# Nanobody substitutions at a carboxylate-amine ligase interface

A glutamate on a loop of the target, a carboxylate-amine ligase, was surrounded by side chains from the framework, CDR1 and CDR3 of the starting nanobody. All structures and binding outcomes described here were computed, and none was measured.

Target sequence: MKYKLFRSPGDLDKAVRKHELVAVETGKNIDDVADALIRAVRDDLAEMPEYAHCETAAYAPEPVQEHRRVRRYQYEMMGVVYPQYAEKNILIDYGVIEEAE

Starting nanobody: QVQLVESGGGSVQAGGSLRLSCAASGSTSGVILYGWYRQAPGKQRELVAAIDDIDYTNYADFVKGRFTISRDNAKNTVYLQMNSLKPEDTAVYYCKAYEPIPPRSPDVYEYWGQGTQVTVSS

Folding the sequences together gives this model.
């Protein structure tokens, strides 16, 4: 299985037309690649110049919760940035497309 | 609730080494990230190194190559191995932990240790 990780600019609005491919991981199933996808999200956050010195976190992929599977992602992930002197943490959404090899 | 206790600080000559320990206790299973911070007199507290629950690490530019963060899950302990110490490394070193509340929330509760003094003399 091939797992394509996308950063989804403007995901909070659900009007995303631009997808930035961040990583491609290969494994037997989503659990097999979960740690690699987490590292890829963490690396993506660390490469953003505005967040380069912030602590970050990423959560394991979860299946898209809605019953209608017309969405482009089979899994979703969340990256979090902890700014040192800001009141709010920053949430960055990611999507994962599962493709047969 | 998480309690953090630092140890391993002390005085050392320049070029020396110290190993800091941060023992975590209480309900630690929800902690996703541990970090070491330092604060010298008259300066702001700054990140030194961090490690997450899958051993992803990051380091401040000024300490990369000299310090190594690690953890031992069996002992609930995070370590900072500090080598090639310089007088400018003199500071109080703090351990910090992040726990999302509720789980997977972008919002976290932050836990701090009391700090341990590191003094590096010429």
């Amino acid at each position: 299985m091939k797992y394509k990780l996308f950063r989804s600019p403007g995901d909070l609005d659900k009007a995303v037309r631009k997808h930035e491919l961040v990583a491609v991981e290969t494994g037997k199933n989503i659990d097999d690649v979960a740690d690699a996808l987490i590292r890829a999200v963490r690396d993506d956050l660390a490469e953003m110049p505005e967040y380069a010195h912030c602590e970050t976190a990423a959560y394991a992929p979860e299946p898209v919760q809605e019953h209608r599977r017309v969405r482009r992602y089979q899994y979703e992930m969340m990256g979090v940035v902890y700014p040192q002197y800001a009141e709010k943490n920053i949430l960055i959404d990611y999507g994962v497309i599962e493709e047969a090899e | 609730q998480v309690q953090l206790v630092e140890s391993g600080g002390g005085s050392v000559q320049a070029g020396g080494s110290l190993r800091l320990s941060c023992a975590a206790s209480g309900s630690t299973s929800g902690v996703i990230l541990y970090g070491w911070y330092r604060q010298a007199p008259g300066k702001q507290r700054e990140l030194v190194a961090a490690i997450d629950d899958i051993d992803y690490t990051n380091y401040a530019d000024f300490v990369k190559g000299r310090f190594t963060i690690s953890r031992d899950n069996a002992k609930n302990t995070v370590y900072l191995q500090m080598n090639s110490l310089k007088p400018e490394d003199t500071a109080v070193y703090y351990c910090k932990a992040y726990e999302p509340i509720p789980p997977r929330s972008p919002d976290v509760y932050e836990y701090w240790g009391q700090g341990t003094q590191v003094t590096v003399s010429s």

Residues are numbered sequentially along each chain, without an antibody scheme. The glutamate, target E55, contacted binder L33, Y37, L47 and Y98. CDR2 lay against the target helix bearing D35 to D43, while CDR3 reached target Y59, E62, Y82 and N89. Each mutant was compared with the reference, the best design up to that point.

## Y98->N

Binder Y98 in CDR3 hydrogen-bonded to target E55 and packed against E55 and Y82. The mutant was predicted to bind more tightly and became the reference. Asparagine kept only the hydrogen bond, but binder K96 gained a salt bridge to E55 and binder D52 packed against target R42. Removing the ring may have helped the lysine reach the glutamate.

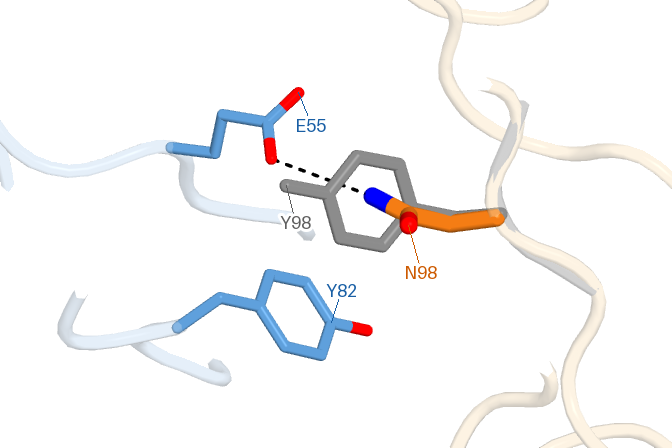
Y98->N beside target E55 and Y82, with the old side chain gray, the new one orange and target residues blue. Here and below, any dashes link polar atoms that lie close in one sampled model; the text goes by what most predictions agree on, which may be fewer bonds.

## D107->R

Binder D107 in CDR3 only grazed target N89. Arginine here was computed to be highly unfavorable and was discarded. The mutant could not be placed reliably on the target, and so slight an original contact did not explain the loss.

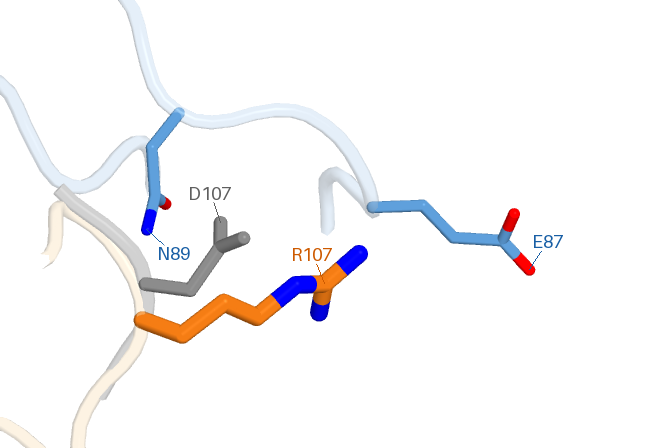
D107->R with target E87 and N89.

## S105->P

The backbone of binder S105 in CDR3 hydrogen-bonded to target Y59. The substitution was expected to reduce affinity sharply, and serine stayed. No dependable binding geometry emerged. Proline lacks an amide hydrogen and restricts the backbone, either of which could have disrupted the bond to Y59.

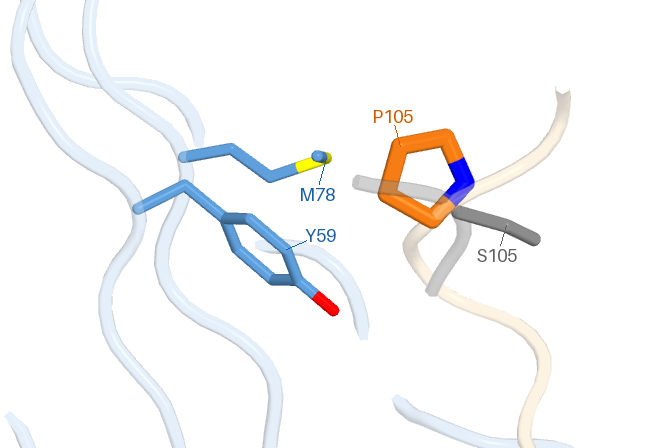
S105->P with target Y59 and M78.

## P106->V

Binder P106 in CDR3 rested on target M78, V80 and L91, with a backbone hydrogen bond to N89. Valine gave a better predicted binder and was carried forward. It kept the hydrogen bond and packed against M78, N89 and L91. A branched hydrophobic residue with a freer backbone may have fitted this largely nonpolar patch more easily.

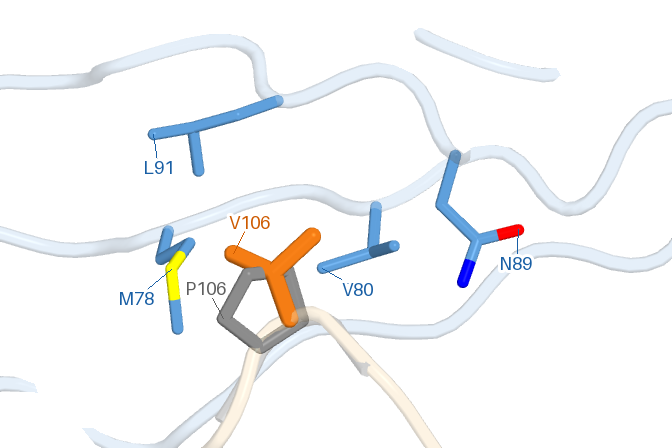
P106->V with target M78, V80, N89 and L91.

## P103->R

Binder P103 in CDR3 made no persistent contact with the target. Arginine was predicted to be severely damaging and was not kept. The position of the nanobody became uncertain, possibly because proline had supported the loop's shape in this background.

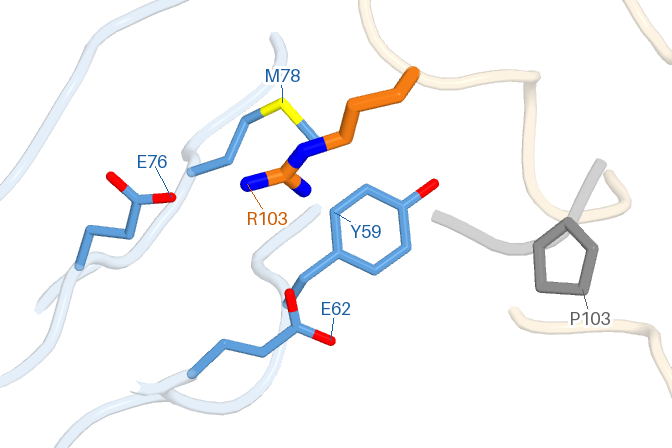
P103->R overlaid on the earlier design's pose, with target Y59, E62, E76 and M78.

## G35->T

Binder G35 in CDR1 lay at the limit of contact with target E55. Threonine was expected to enhance affinity and joined the reference. It packed against E55 and hydrogen-bonded to it, although binder L33 lost contact with target Y82. The small hydroxyl-bearing side chain probably filled a gap while giving the carboxylate another partner.

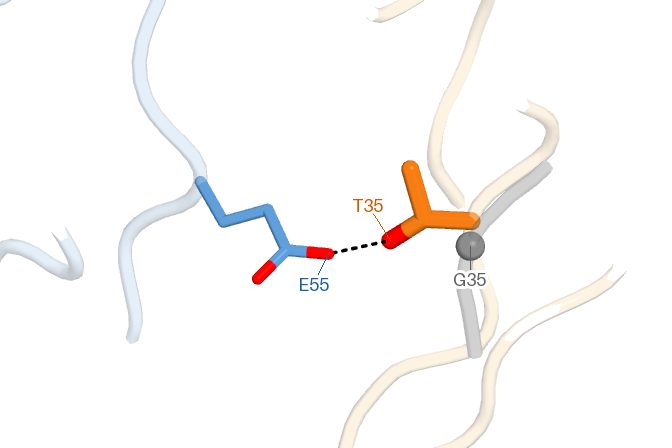
G35->T with target E55.

## N98->K/V106->P

Binder N98 hydrogen-bonded to target E55, and V106 contacted M78, N89 and L91. Predicted binding was essentially unchanged, so the reference stood. K98 formed a salt bridge with E55 and packed against E55 and Y82, while binder K96 stopped packing on E55. Proline regained target V80 and added a backbone hydrogen bond to Y82. Since valine had earlier outperformed proline, opposing effects may have cancelled.

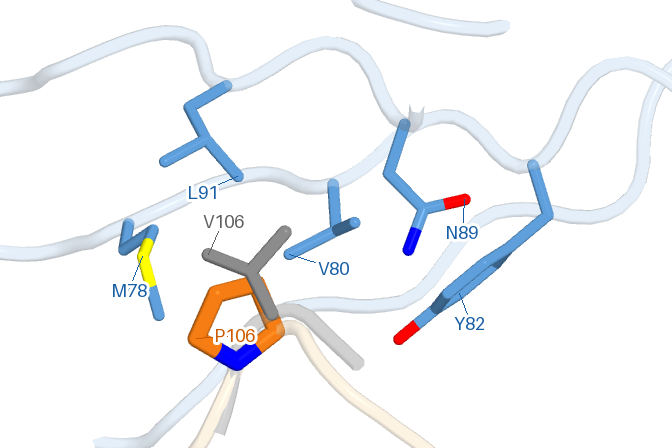
V106->P with target M78, V80, Y82, N89 and L91.

## P103->R

Binder P103 still had no lasting target contact in the reference, which now carried T35. This mutant was predicted to bind far more weakly and was set aside. Its placement was again unreliable, so the added threonine did not compensate.

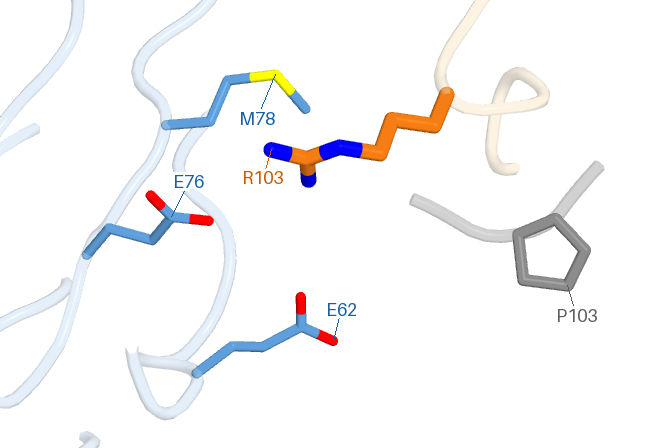
P103->R overlaid on the earlier design's pose, with target E62, E76 and M78.

## N98->R/V108->T

In CDR3, binder N98 hydrogen-bonded to target E55, and V108 packed against Y82. The pair was computed to be favorable and became the reference. R98 formed a salt bridge with E55 and also lay against Y82, while T108 preserved the valine's contact. Arginine's reach and charge plausibly suited these neighbors, but neither substitution was tested alone.

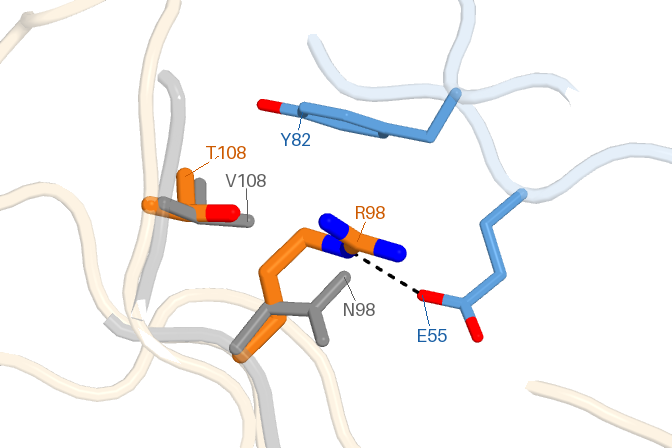
N98->R/V108->T with target E55 and Y82.

## I54->W

Binder I54 in CDR2 packed against D35, I38 and R39 on the target helix. Tryptophan made a much poorer predicted binder and was dropped. It touched only I38, and the nanobody shifted. Binder I32 lost target Y59, and binder Y56 lost its packing on R39 and its bond to the D43 backbone. The indole was probably too bulky for this space.

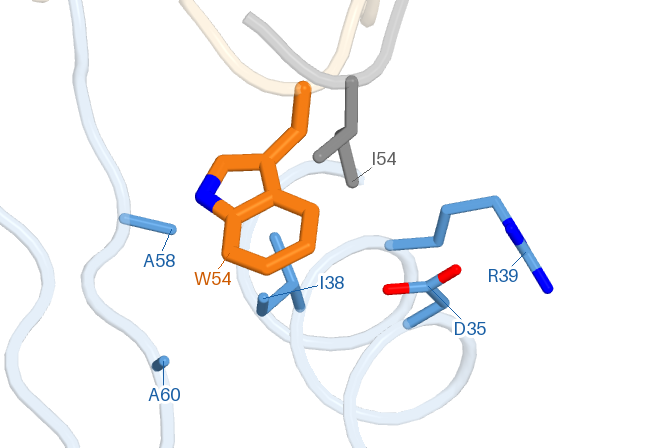
I54->W with target D35, I38, R39, A58 and A60.

## G30->N/D53->R/P102->R/P103->R

None of these binder residues, G30 in CDR1, D53 in CDR2, or P102 and P103 in CDR3, contacted the target consistently. Together the substitutions were predicted to be advantageous, and all were carried forward.

Only R103 engaged the target, through a salt bridge with E62. Binder D107 gained a hydrogen bond to target N89, while binder I32 and V106 lost their packing on target Y59 and M78, respectively. Because P103->R alone had been predicted to be damaging, its effect apparently depended on context. Replacing the adjacent proline may have reshaped the loop, and added positive charge may have suited the target's acidic residues, but no single substitution could be credited.

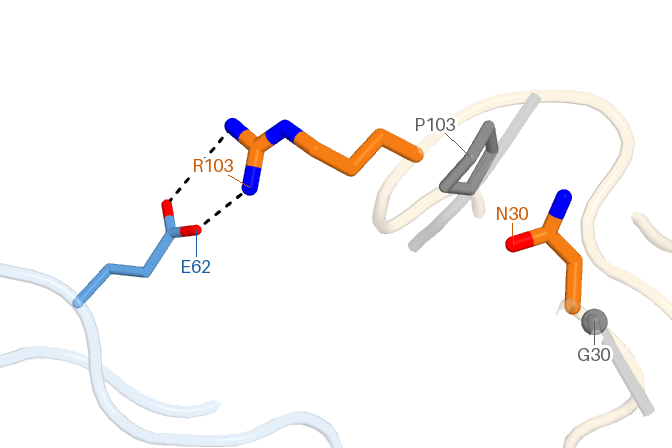
P103->R and G30->N with target E62.

## Y56->R

Binder Y56 in CDR2 packed against target R39, R42 and D43 and hydrogen-bonded to the side chain and backbone of D43. A large drop in affinity was expected with arginine, and tyrosine was retained. No credible arrangement of the complex was found. The substitution removed a well-placed ring and hydroxyl and probably brought positive charge close to the target's arginines.

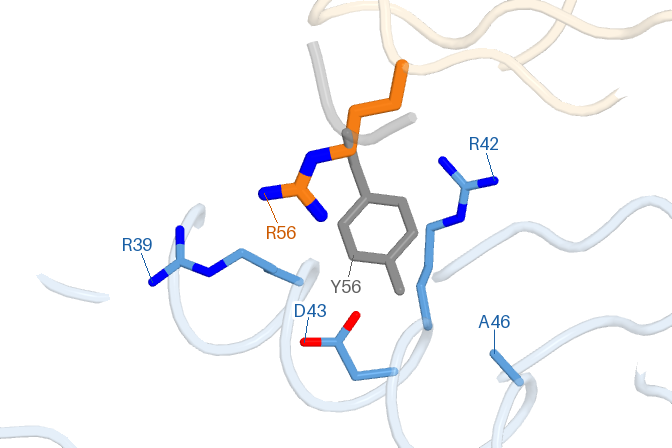
Y56->R with target R39, R42, D43 and A46.

## D107->S

Binder D107 now hydrogen-bonded to target N89. Serine was predicted to be tolerated, without a gain, and was not adopted. It made only marginal contact with N89, suggesting that neither the bond nor the negative charge was essential. The earlier result with arginine may therefore have reflected its bulk or positive charge.

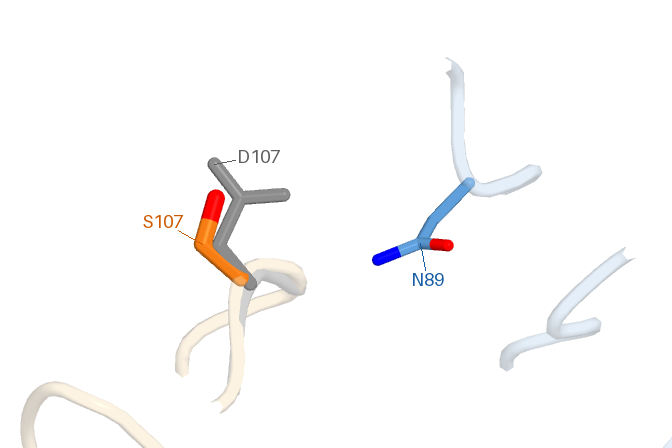
D107->S with target N89.

## R98->H

Binder R98 formed a salt bridge with target E55 and packed against E55 and Y82. Computed binding stayed about level, and arginine remained. Histidine kept the packing and hydrogen-bonded to E55. Binder I32 regained target Y59, while binder L47 lost E55. A hydrogen bond could apparently stand in for the salt bridge.

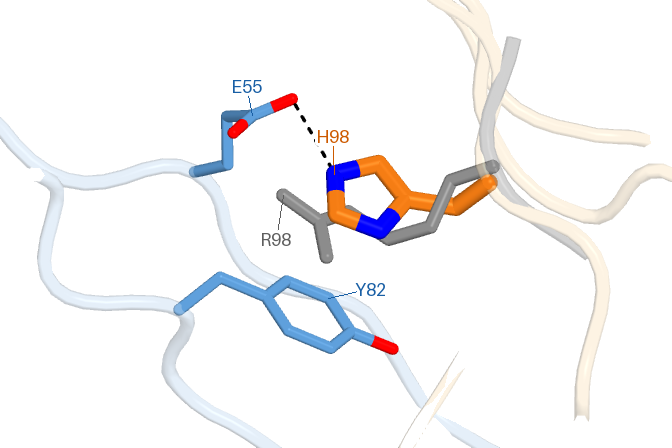
R98->H with target E55 and Y82.

## I54->V/R98->I

Binder I54 lay against target D35, I38 and R39, and R98 engaged E55 and Y82. The mutant was predicted to bind more weakly and was not kept. V54 preserved the helix contacts and added a backbone hydrogen bond to R39, but I98 reached only Y82. Hydrogen bonds from binder Y56 to the target D43 backbone and from binder D107 to target N89 disappeared. Losing a polar partner for E55 was a likely cost, although the valine could also have contributed.

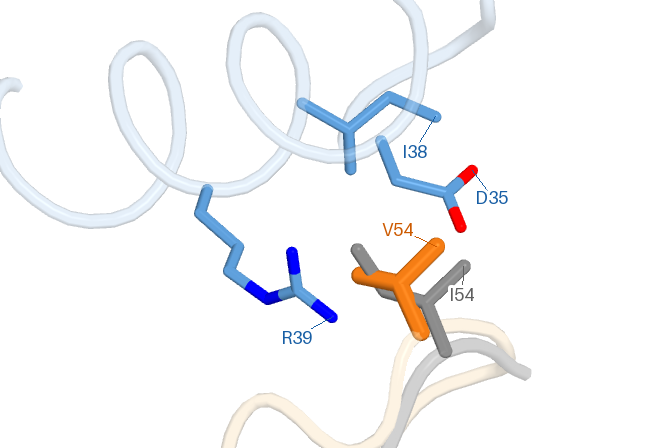
I54->V with target D35, I38 and R39.

## I32->V/I54->V/R98->I/V106->P

Binder I32 in CDR1 brushed target A57, Y59 and Y82. I54 packed on the helix, R98 engaged E55 and Y82, and V106 contacted N89 and L91. The combination was computed to be strongly unfavorable and was discarded.

V32 packed against Y59, V54 and I98 behaved as before, and P106 kept L91 and the backbone bond to N89. Binder R104 gained a salt bridge with target E76 but stopped packing on Y59. Binder K96 lost its packing on E55, and Y56 its bond to the D43 backbone. The deficit exceeded that of I54->V/R98->I, suggesting a further cost from V32, P106 or both.

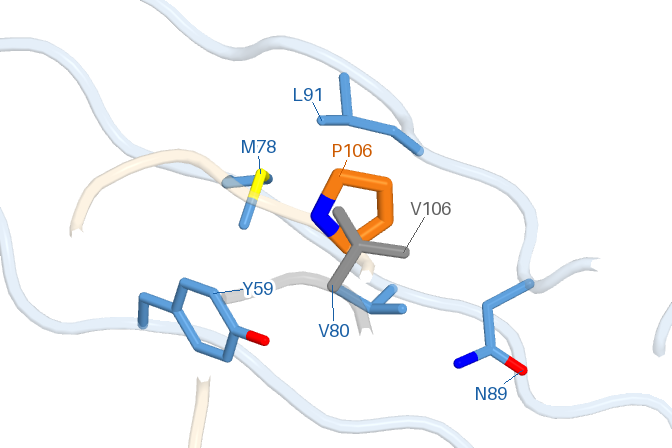
V106->P with target Y59, M78, V80, N89 and L91.

## I54->L/R98->K

Binder I54 contacted target D35, I38 and R39, while R98 paired with E55 and lay against Y82. These conservative substitutions were expected to reduce affinity, and the reference was retained. L54 exchanged packing on R39 for a backbone hydrogen bond, and K98 reproduced the arginine's contacts. Binder V106 regained target M78, but binder K96 stopped packing on E55 and binder E110 came close to that like-charged residue. A looser helix fit or charge repulsion could have been responsible.

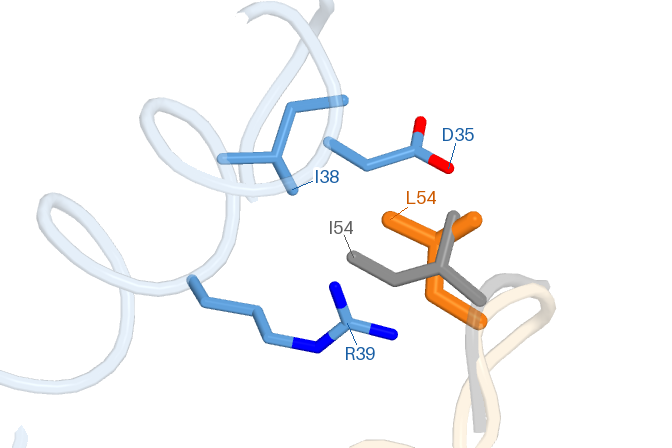
I54->L with target D35, I38 and R39.

## The final design and the target's preferences

The best design arose from G30->N/D53->R/P102->R/P103->R and also carried G35->T, Y98->R, P106->V and V108->T. It was predicted to bind far more tightly than the starting nanobody, with a confidently modelled interface.

Final nanobody: QVQLVESGGGSVQAGGSLRLSCAASGSTSNVILYTWYRQAPGKQRELVAAIDRIDYTNYADFVKGRFTISRDNAKNTVYLQMNSLKPEDTAVYYCKAREPIRRRSVDTYEYWGQGTQVTVSS

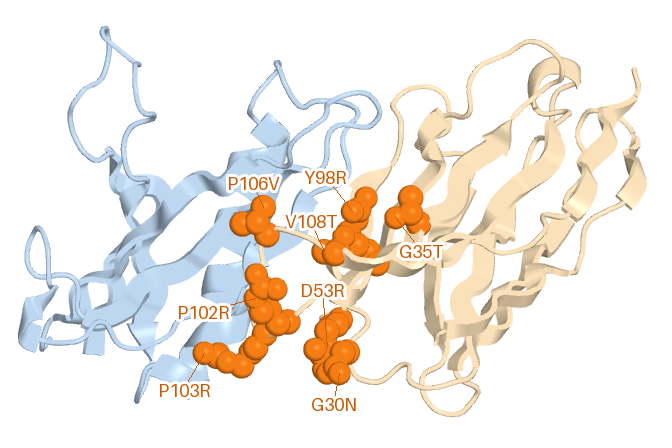
The final complex, with the target pale blue, the binder pale orange and side chains that differ from the start as orange spheres.

The predictions favored surrounding target E55 with hydrogen-bond donors and positive charge: binder T35, Y37, K96 and a polar residue at 98, where arginine and histidine were comparable. On the target helix, they favored isoleucine at binder position 54 and tyrosine at 56, alongside the salt bridge from binder D52 to target R42.

In CDR3, the favored arrangement had R103 and R104 at target E62, S105 bonded through its backbone to Y59, valine at 106 against N89 and L91, a small polar or acidic residue at 107, and T108 against Y82. The predictions argued against tryptophan at binder position 54, arginine at 56 or 107, proline at 105, and arginine at 103 without its accompanying substitutions. They also disfavored the combinations that left a nonpolar residue at 98.